Engineer: The target is 5-carboxymethyl-2-hydroxymuconate Delta-isomerase from Actinomycetota.

Target sequence: MPHLIIEYSANVTARVDAHALVDALHDAALATGVAPVDALRTRAAARDVYAVGDRHPDNAFVAVTARFGAGRSDSDRRRVVDALMAALDDALGDARETMMLSVEYQDIDPAQRVNQNNLRPLIAARGRDGS

Starting binder sequence: SREKERLLREASRLILRFAAGEAPAERVRRFFRRAQRALSDKEVPDFFYEVMLRLREVKRRRGHSPAARERLRLFHRILIRNGRQAQIRIAARR

Analyst: All structures here are computed rather than measured, as is every verdict on whether a swap helps, hurts or preserves binding.

Engineer: The first candidate is P45E/L53Q/R77L. What do those binder residues touch?

Analyst: P45 grazes the target's T32 and R79, L53 grazes its D82, and R77 forms a salt bridge with its D90. The candidate ranks far worse and has no reliable pose, so the starting design remains the template. Losing the salt bridge may contribute, but the swaps cannot be separated.

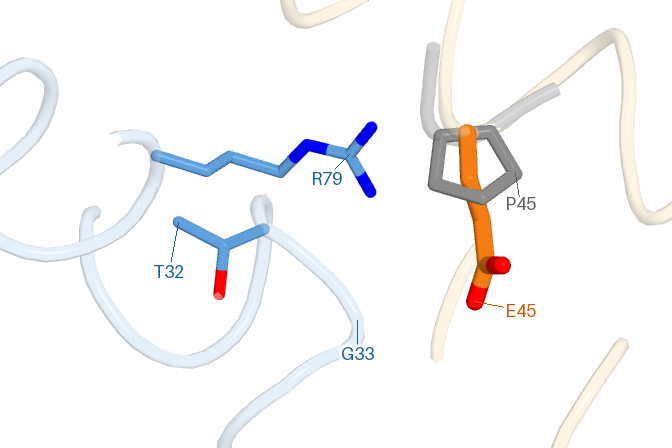
P45E near target T32, G33 and R79, with the variant laid onto the earlier pose, the old side chain gray, the new one orange and target residues blue. Only one of the repeated predictions is pictured each time, with dashes for its possible hydrogen bonds; the discussion ignores those that don't recur across predictions.

Engineer: What about Q87M, in the binder's fourth helix?

Analyst: Q87 rests against target A31 and G33, where a helix gives way to a loop. The swap is predicted to boost binding and enters the template. Methionine keeps those contacts and adds T32, probably because a flexible, nonpolar chain suits this patch of small residues.

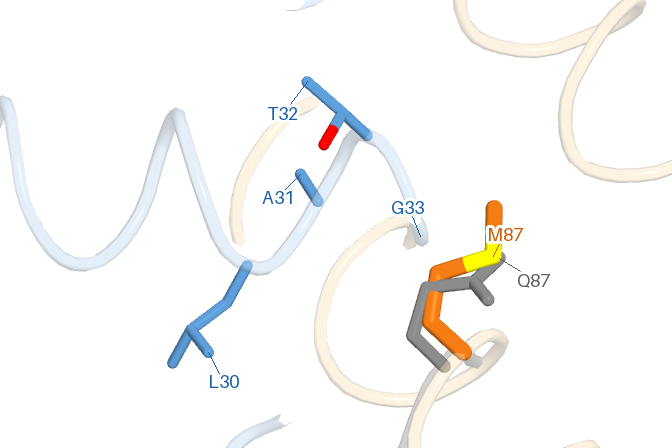
Q87M beside target L30, A31, T32 and G33.

Engineer: And M52V, in the third helix?

Analyst: M52 lies against target D82 and A86. The calculation strongly disfavors valine and finds no dependable placement for the binder. Valine branches at its beta carbon, next to the backbone, which may suit this helical position poorly.

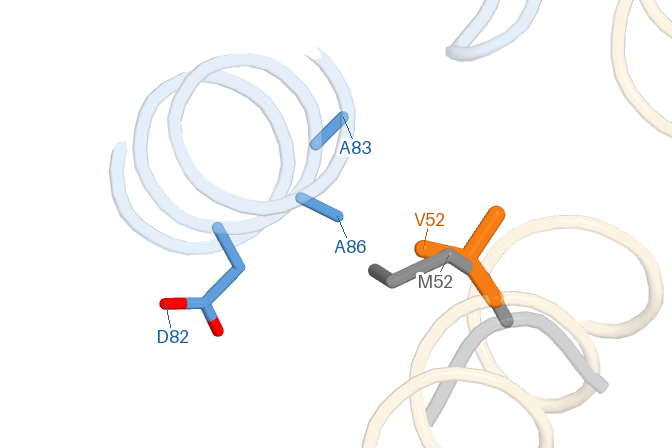
M52V with target D82, A83 and A86.

Engineer: How does Y49H/R73Q fare?

Analyst: Binder Y49 packs against target R79 and D82 and hydrogen-bonds to D82, while R73 leans on target D90. The pair ranks worse and is dropped. Both replacements keep those contacts. Elsewhere, binder I88 loses target V37, while L53 gains packing on D82 and R56 a salt bridge to D89. These mixed changes offer no clear explanation.

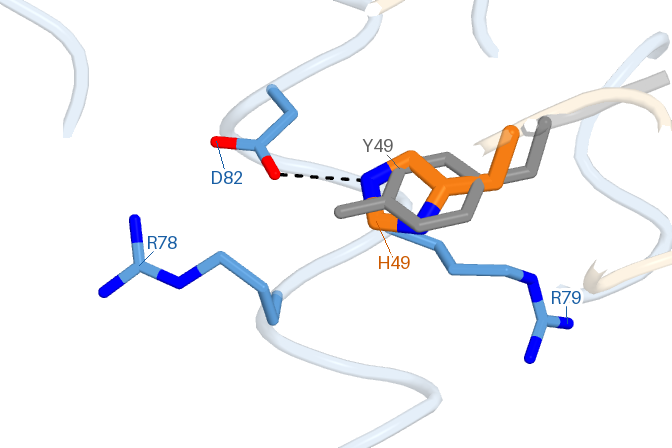
Y49H with target R78, R79 and D82.

Engineer: Next is M52L/R62L/Q85E.

Analyst: Of these, only M52 touches the target steadily, at D82 and A86. The modelled interface improves, and all three swaps join the template. L52 packs on target A83, while L62 and E85 make no lasting contact. Binder R69 gains a salt bridge to D94 and R73 a hydrogen bond to the D90 backbone, though K59 loses its bridge to D90. Leucine may fit the alanine surface well, but no swap can take individual credit.

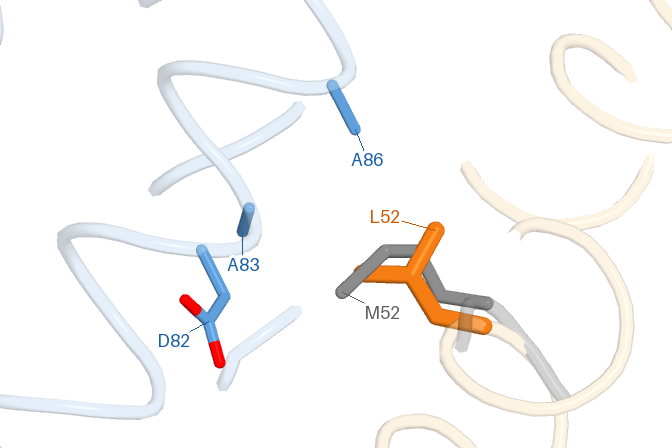
M52L with target D82, A83 and A86.

Engineer: What happens with L53E?

Analyst: L53 only brushes target D82. The swap is predicted to diminish binding, so leucine stays. Although binder H76 gains packing on D90, the glutamate puts a negative charge close to D82, and repulsion is the likely cost.

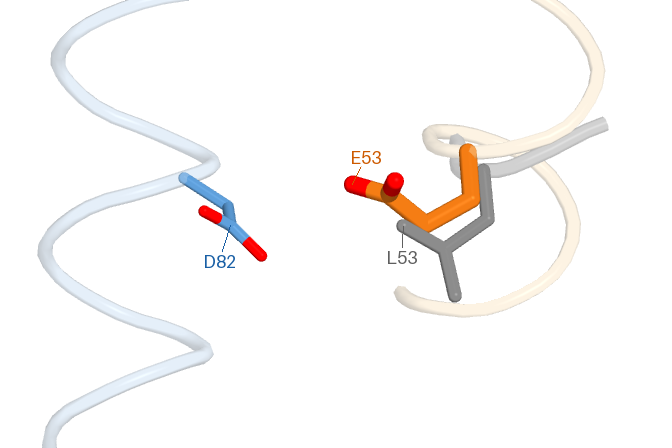
L53E beside target D82.

Engineer: And L52F/R77Q?

Analyst: L52 sits on target A83, and R77 pairs with D90. This candidate is disfavored and set aside. F52 spreads across D82, A83 and A86, but Q77 has no steady partner. Binder R73 loses its bonds to D90 and Y49 its packing on D82, while K59 and H76 pick up D90. The larger ring may shift the helices, though the glutamine could also be responsible.

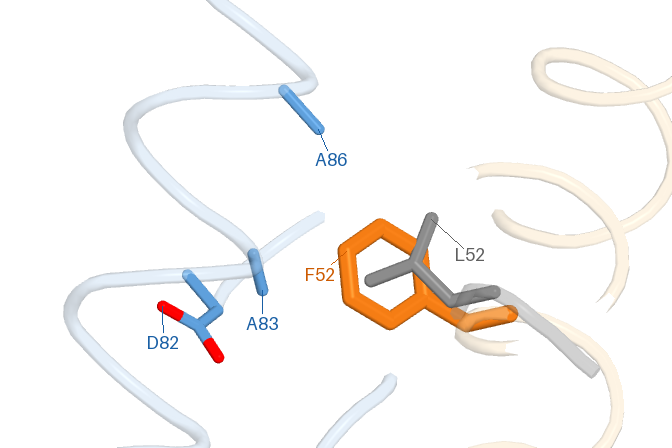
L52F with target D82, A83 and A86.

Engineer: What does R84H do?

Analyst: Binder R84 lies along target D27, L30 and A31 and forms a salt bridge with D27. Histidine ranks far worse, with no trustworthy pose, and the template keeps arginine. A short, mostly neutral ring probably cannot supply the same reach and charge.

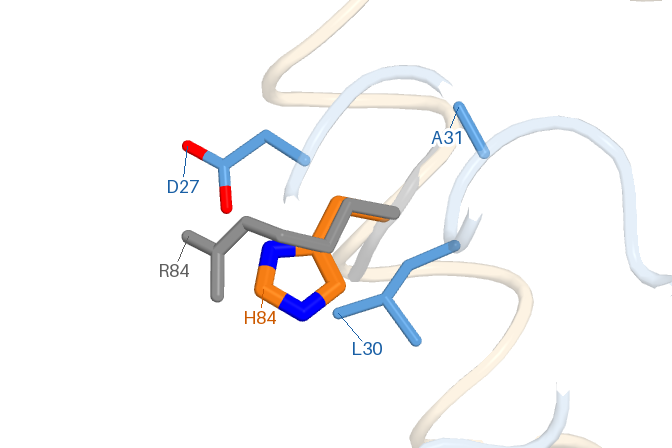
R84H with target D27, L30 and A31.

Engineer: Then comes H76F/R94Q.

Analyst: H76 touches target A86, and R94, at the binder's tail, has no stable contact. The calculation favors the pair, which is carried forward. F76 covers A86, A87 and D90, while Q94 stays unengaged and binder R69 loses its bridge to target D94. A hydrophobic ring over alanines is a plausible source of the gain, though it is not isolated from the tail swap.

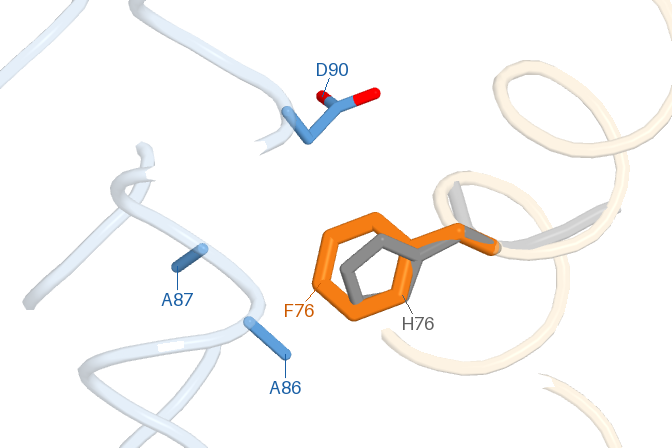
H76F with target A86, A87 and D90.

Engineer: What about L52G?

Analyst: L52 provides packing against target A83. With glycine the modelled interface deteriorates, so L52 is retained. The contact disappears, and glycine also tends to destabilize helices. Yet the penalty is milder than valine's on the earlier template, suggesting that shape matters here as well as reach.

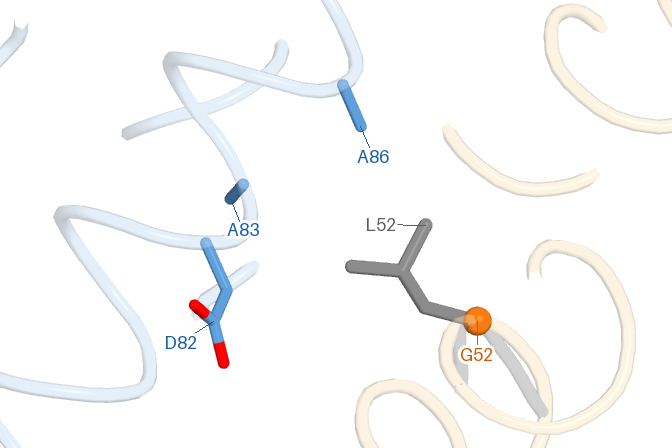
L52G with target D82, A83 and A86.

Engineer: How about D46Q/F76N?

Analyst: Binder D46 packs and forms a salt bridge with target R79, and F76 covers A86, A87 and D90. Predicted binding falls sharply, and neither swap is kept. Q46 scarcely reaches R79, and N76 only skims A86 and D90. Weakening both sites probably explains the drop, in unknown shares.

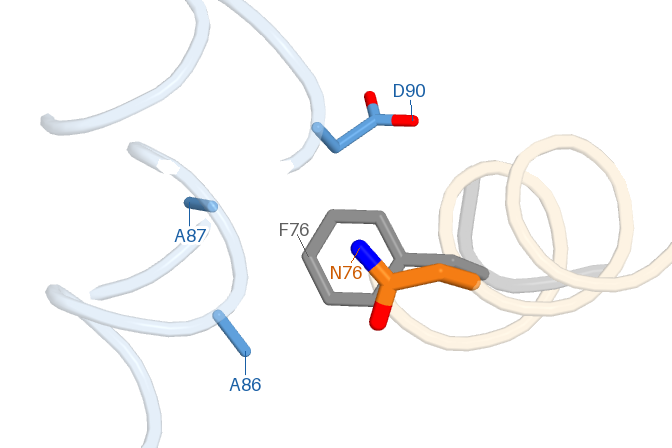
F76N with target A86, A87 and D90.

Engineer: And M87W?

Analyst: M87 packs against target A31, T32 and G33. Tryptophan ranks much worse and is discarded. It keeps those contacts and adds a hydrogen bond to the A31 backbone, while binder R69 regains D94 and R73 packs on D90. The contacts do not explain the loss; the rigid, bulky ring may simply fit less comfortably.

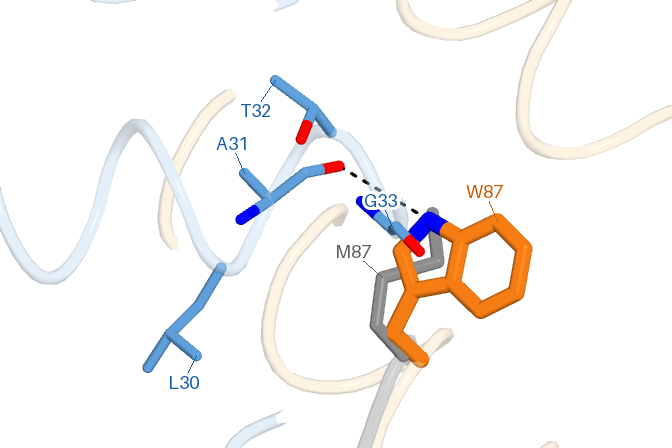
M87W with target L30, A31, T32 and G33.

Engineer: Next is L52I/L53A/R77Q.

Analyst: L52 meets target A83, L53 grazes D82, and R77 packs and pairs with D90. The modelled interface deteriorates badly, leaving the template unchanged. I52 barely reaches A83 and A86, A53 loses touch, and Q77 just brushes D90. New contacts from binder R56, R69 and R73 do not compensate. Isoleucine shares valine's beta branch, a possible common cause, though it is not tested alone.

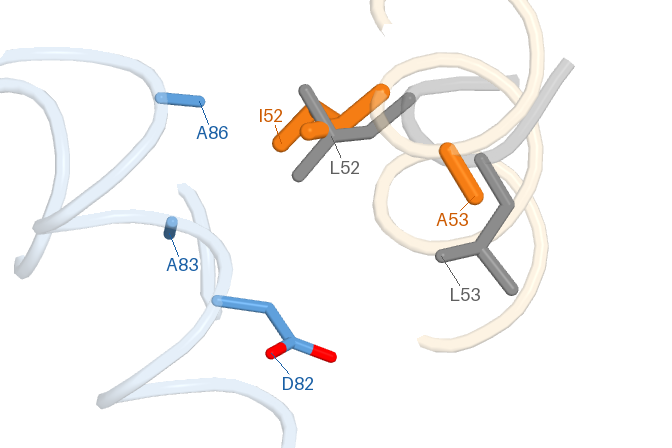
L52I and L53A with target D82, A83 and A86.

Engineer: What of F76D/R84Q?

Analyst: F76 lies on target A86, A87 and D90, while R84 packs on D27 and L30 and pairs with D27. The candidate is heavily disfavored and dropped, with no credible pose. Aspartate would replace hydrophobic packing with a negative charge near D90, and glutamine cannot form the D27 salt bridge. Either could hurt.

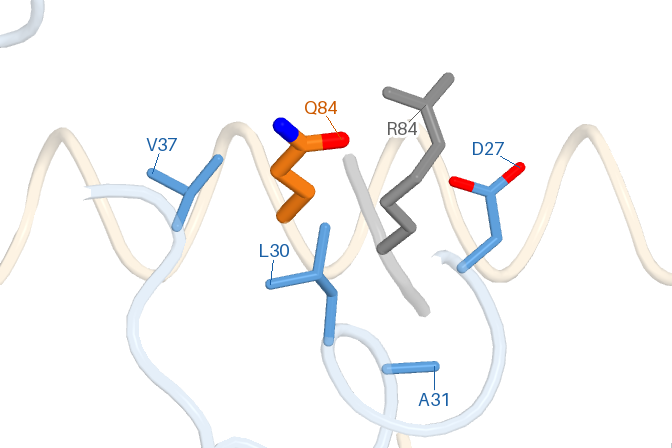
R84Q with target D27, L30, A31 and V37.

Engineer: And R73F/R84Q?

Analyst: R73 has a salt bridge to target D90 and a hydrogen bond to its backbone, and R84 holds D27 and L30. This pair is predicted to diminish binding greatly and is not kept. F73 packs on D89 and D90, and Q84 on D27, L30 and A31. Binder M87 loses T32, while A92 picks up target G127. Packing apparently cannot replace the lost charge pairs.

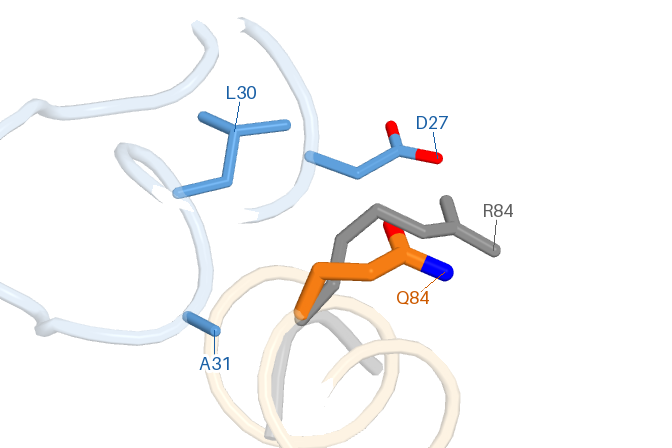
R84Q with target D27, L30 and A31.

Engineer: How does D46I/R77Q compare?

Analyst: D46 packs and pairs with target R79, as R77 does with D90. The ranking is essentially unchanged, and the template stands. I46 still packs on R79, and Q77 hydrogen-bonds to D90. These salt bridges seem replaceable when contact survives, although one swap could be offsetting the other.

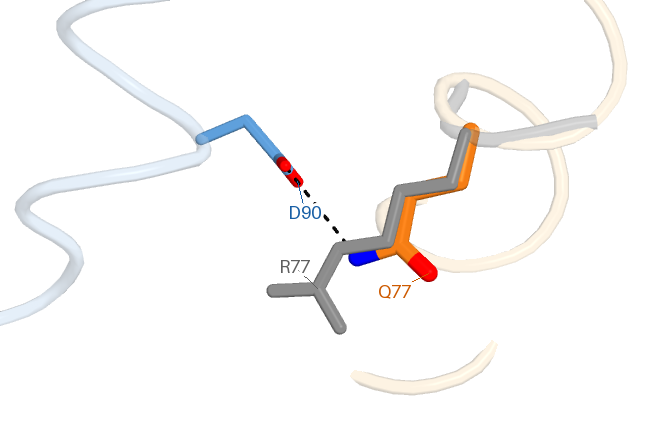
R77Q beside target D90.

Engineer: What about R56F/F76Y/R84E?

Analyst: Binder R56 pairs with target D82, F76 covers A86, A87 and D90, and R84 holds D27 and L30. The candidate ranks worse and is set aside. F56 packs on A86 and D89, Y76 misses A87, and E84 packs on D27, L30 and A31 while bringing like charges together at D27. Binder D46 also loses its bridge to R79. Poorer charge matching is a likely cause, perhaps cushioned by new contacts from L52 to A86 and K59 to D89.

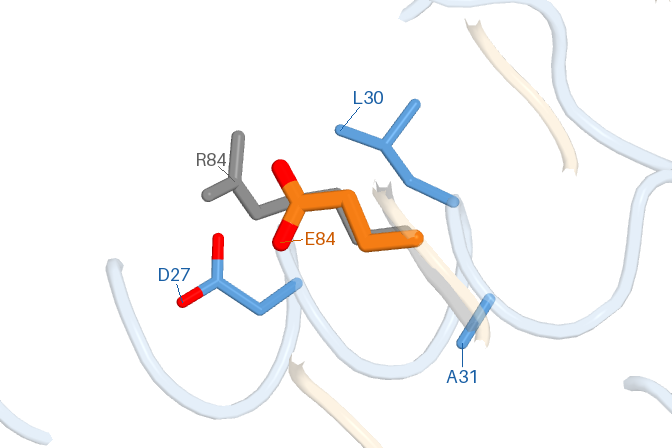
R84E with target D27, L30 and A31.

Engineer: Which design comes out best overall?

Analyst: The template carrying M52L/R62L/H76F/Q85E/Q87M/R94Q. It ranks far better than the start, and its interface is predicted with confidence.

Final binder sequence: SREKERLLREASRLILRFAAGEAPAERVRRFFRRAQRALSDKEVPDFFYEVLLRLREVKRRLGHSPAARERLRLFFRILIRNGREAMIRIAARQ

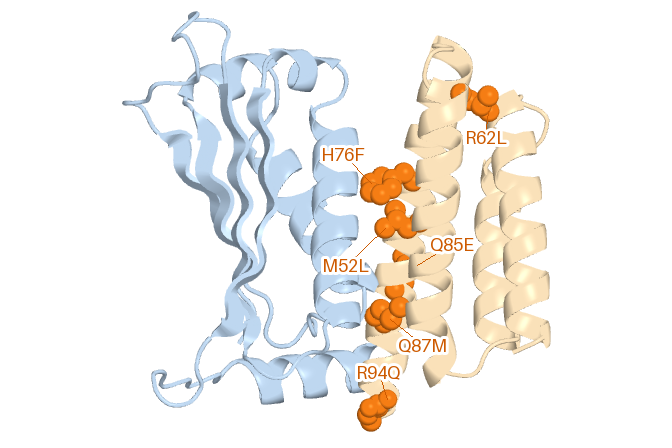
The final complex, with the target pale blue, the binder pale orange and the side chains that differ from the start as orange spheres.

Engineer: So what does this target want from a binder?

Analyst: The predictions favor nonpolar side chains on its small helical residues, with positive charges facing its aspartates. On the nonpolar side, binder L52 meets target A83, F76 covers A86 and A87, and flexible M87 lies over A31 to G33. I80, against D27 to A31, and I88, against V37, complete the packing but are never varied.

Among the binder's polar contacts, R84 to target D27 has the best support, since every candidate replacing it ranks worse. R73 to D90 and R56 and Y49 to D82 also look worth keeping, though they change only alongside other swaps. D46 at target R79 and R77 at D90 appear more negotiable.

The calculation argues against glycine or beta-branched residues at binder position 52, tryptophan at 87, small polar residues at 76, and acidic side chains facing the target's aspartates, most clearly at 53. Extra contacts alone do not ensure better predicted binding.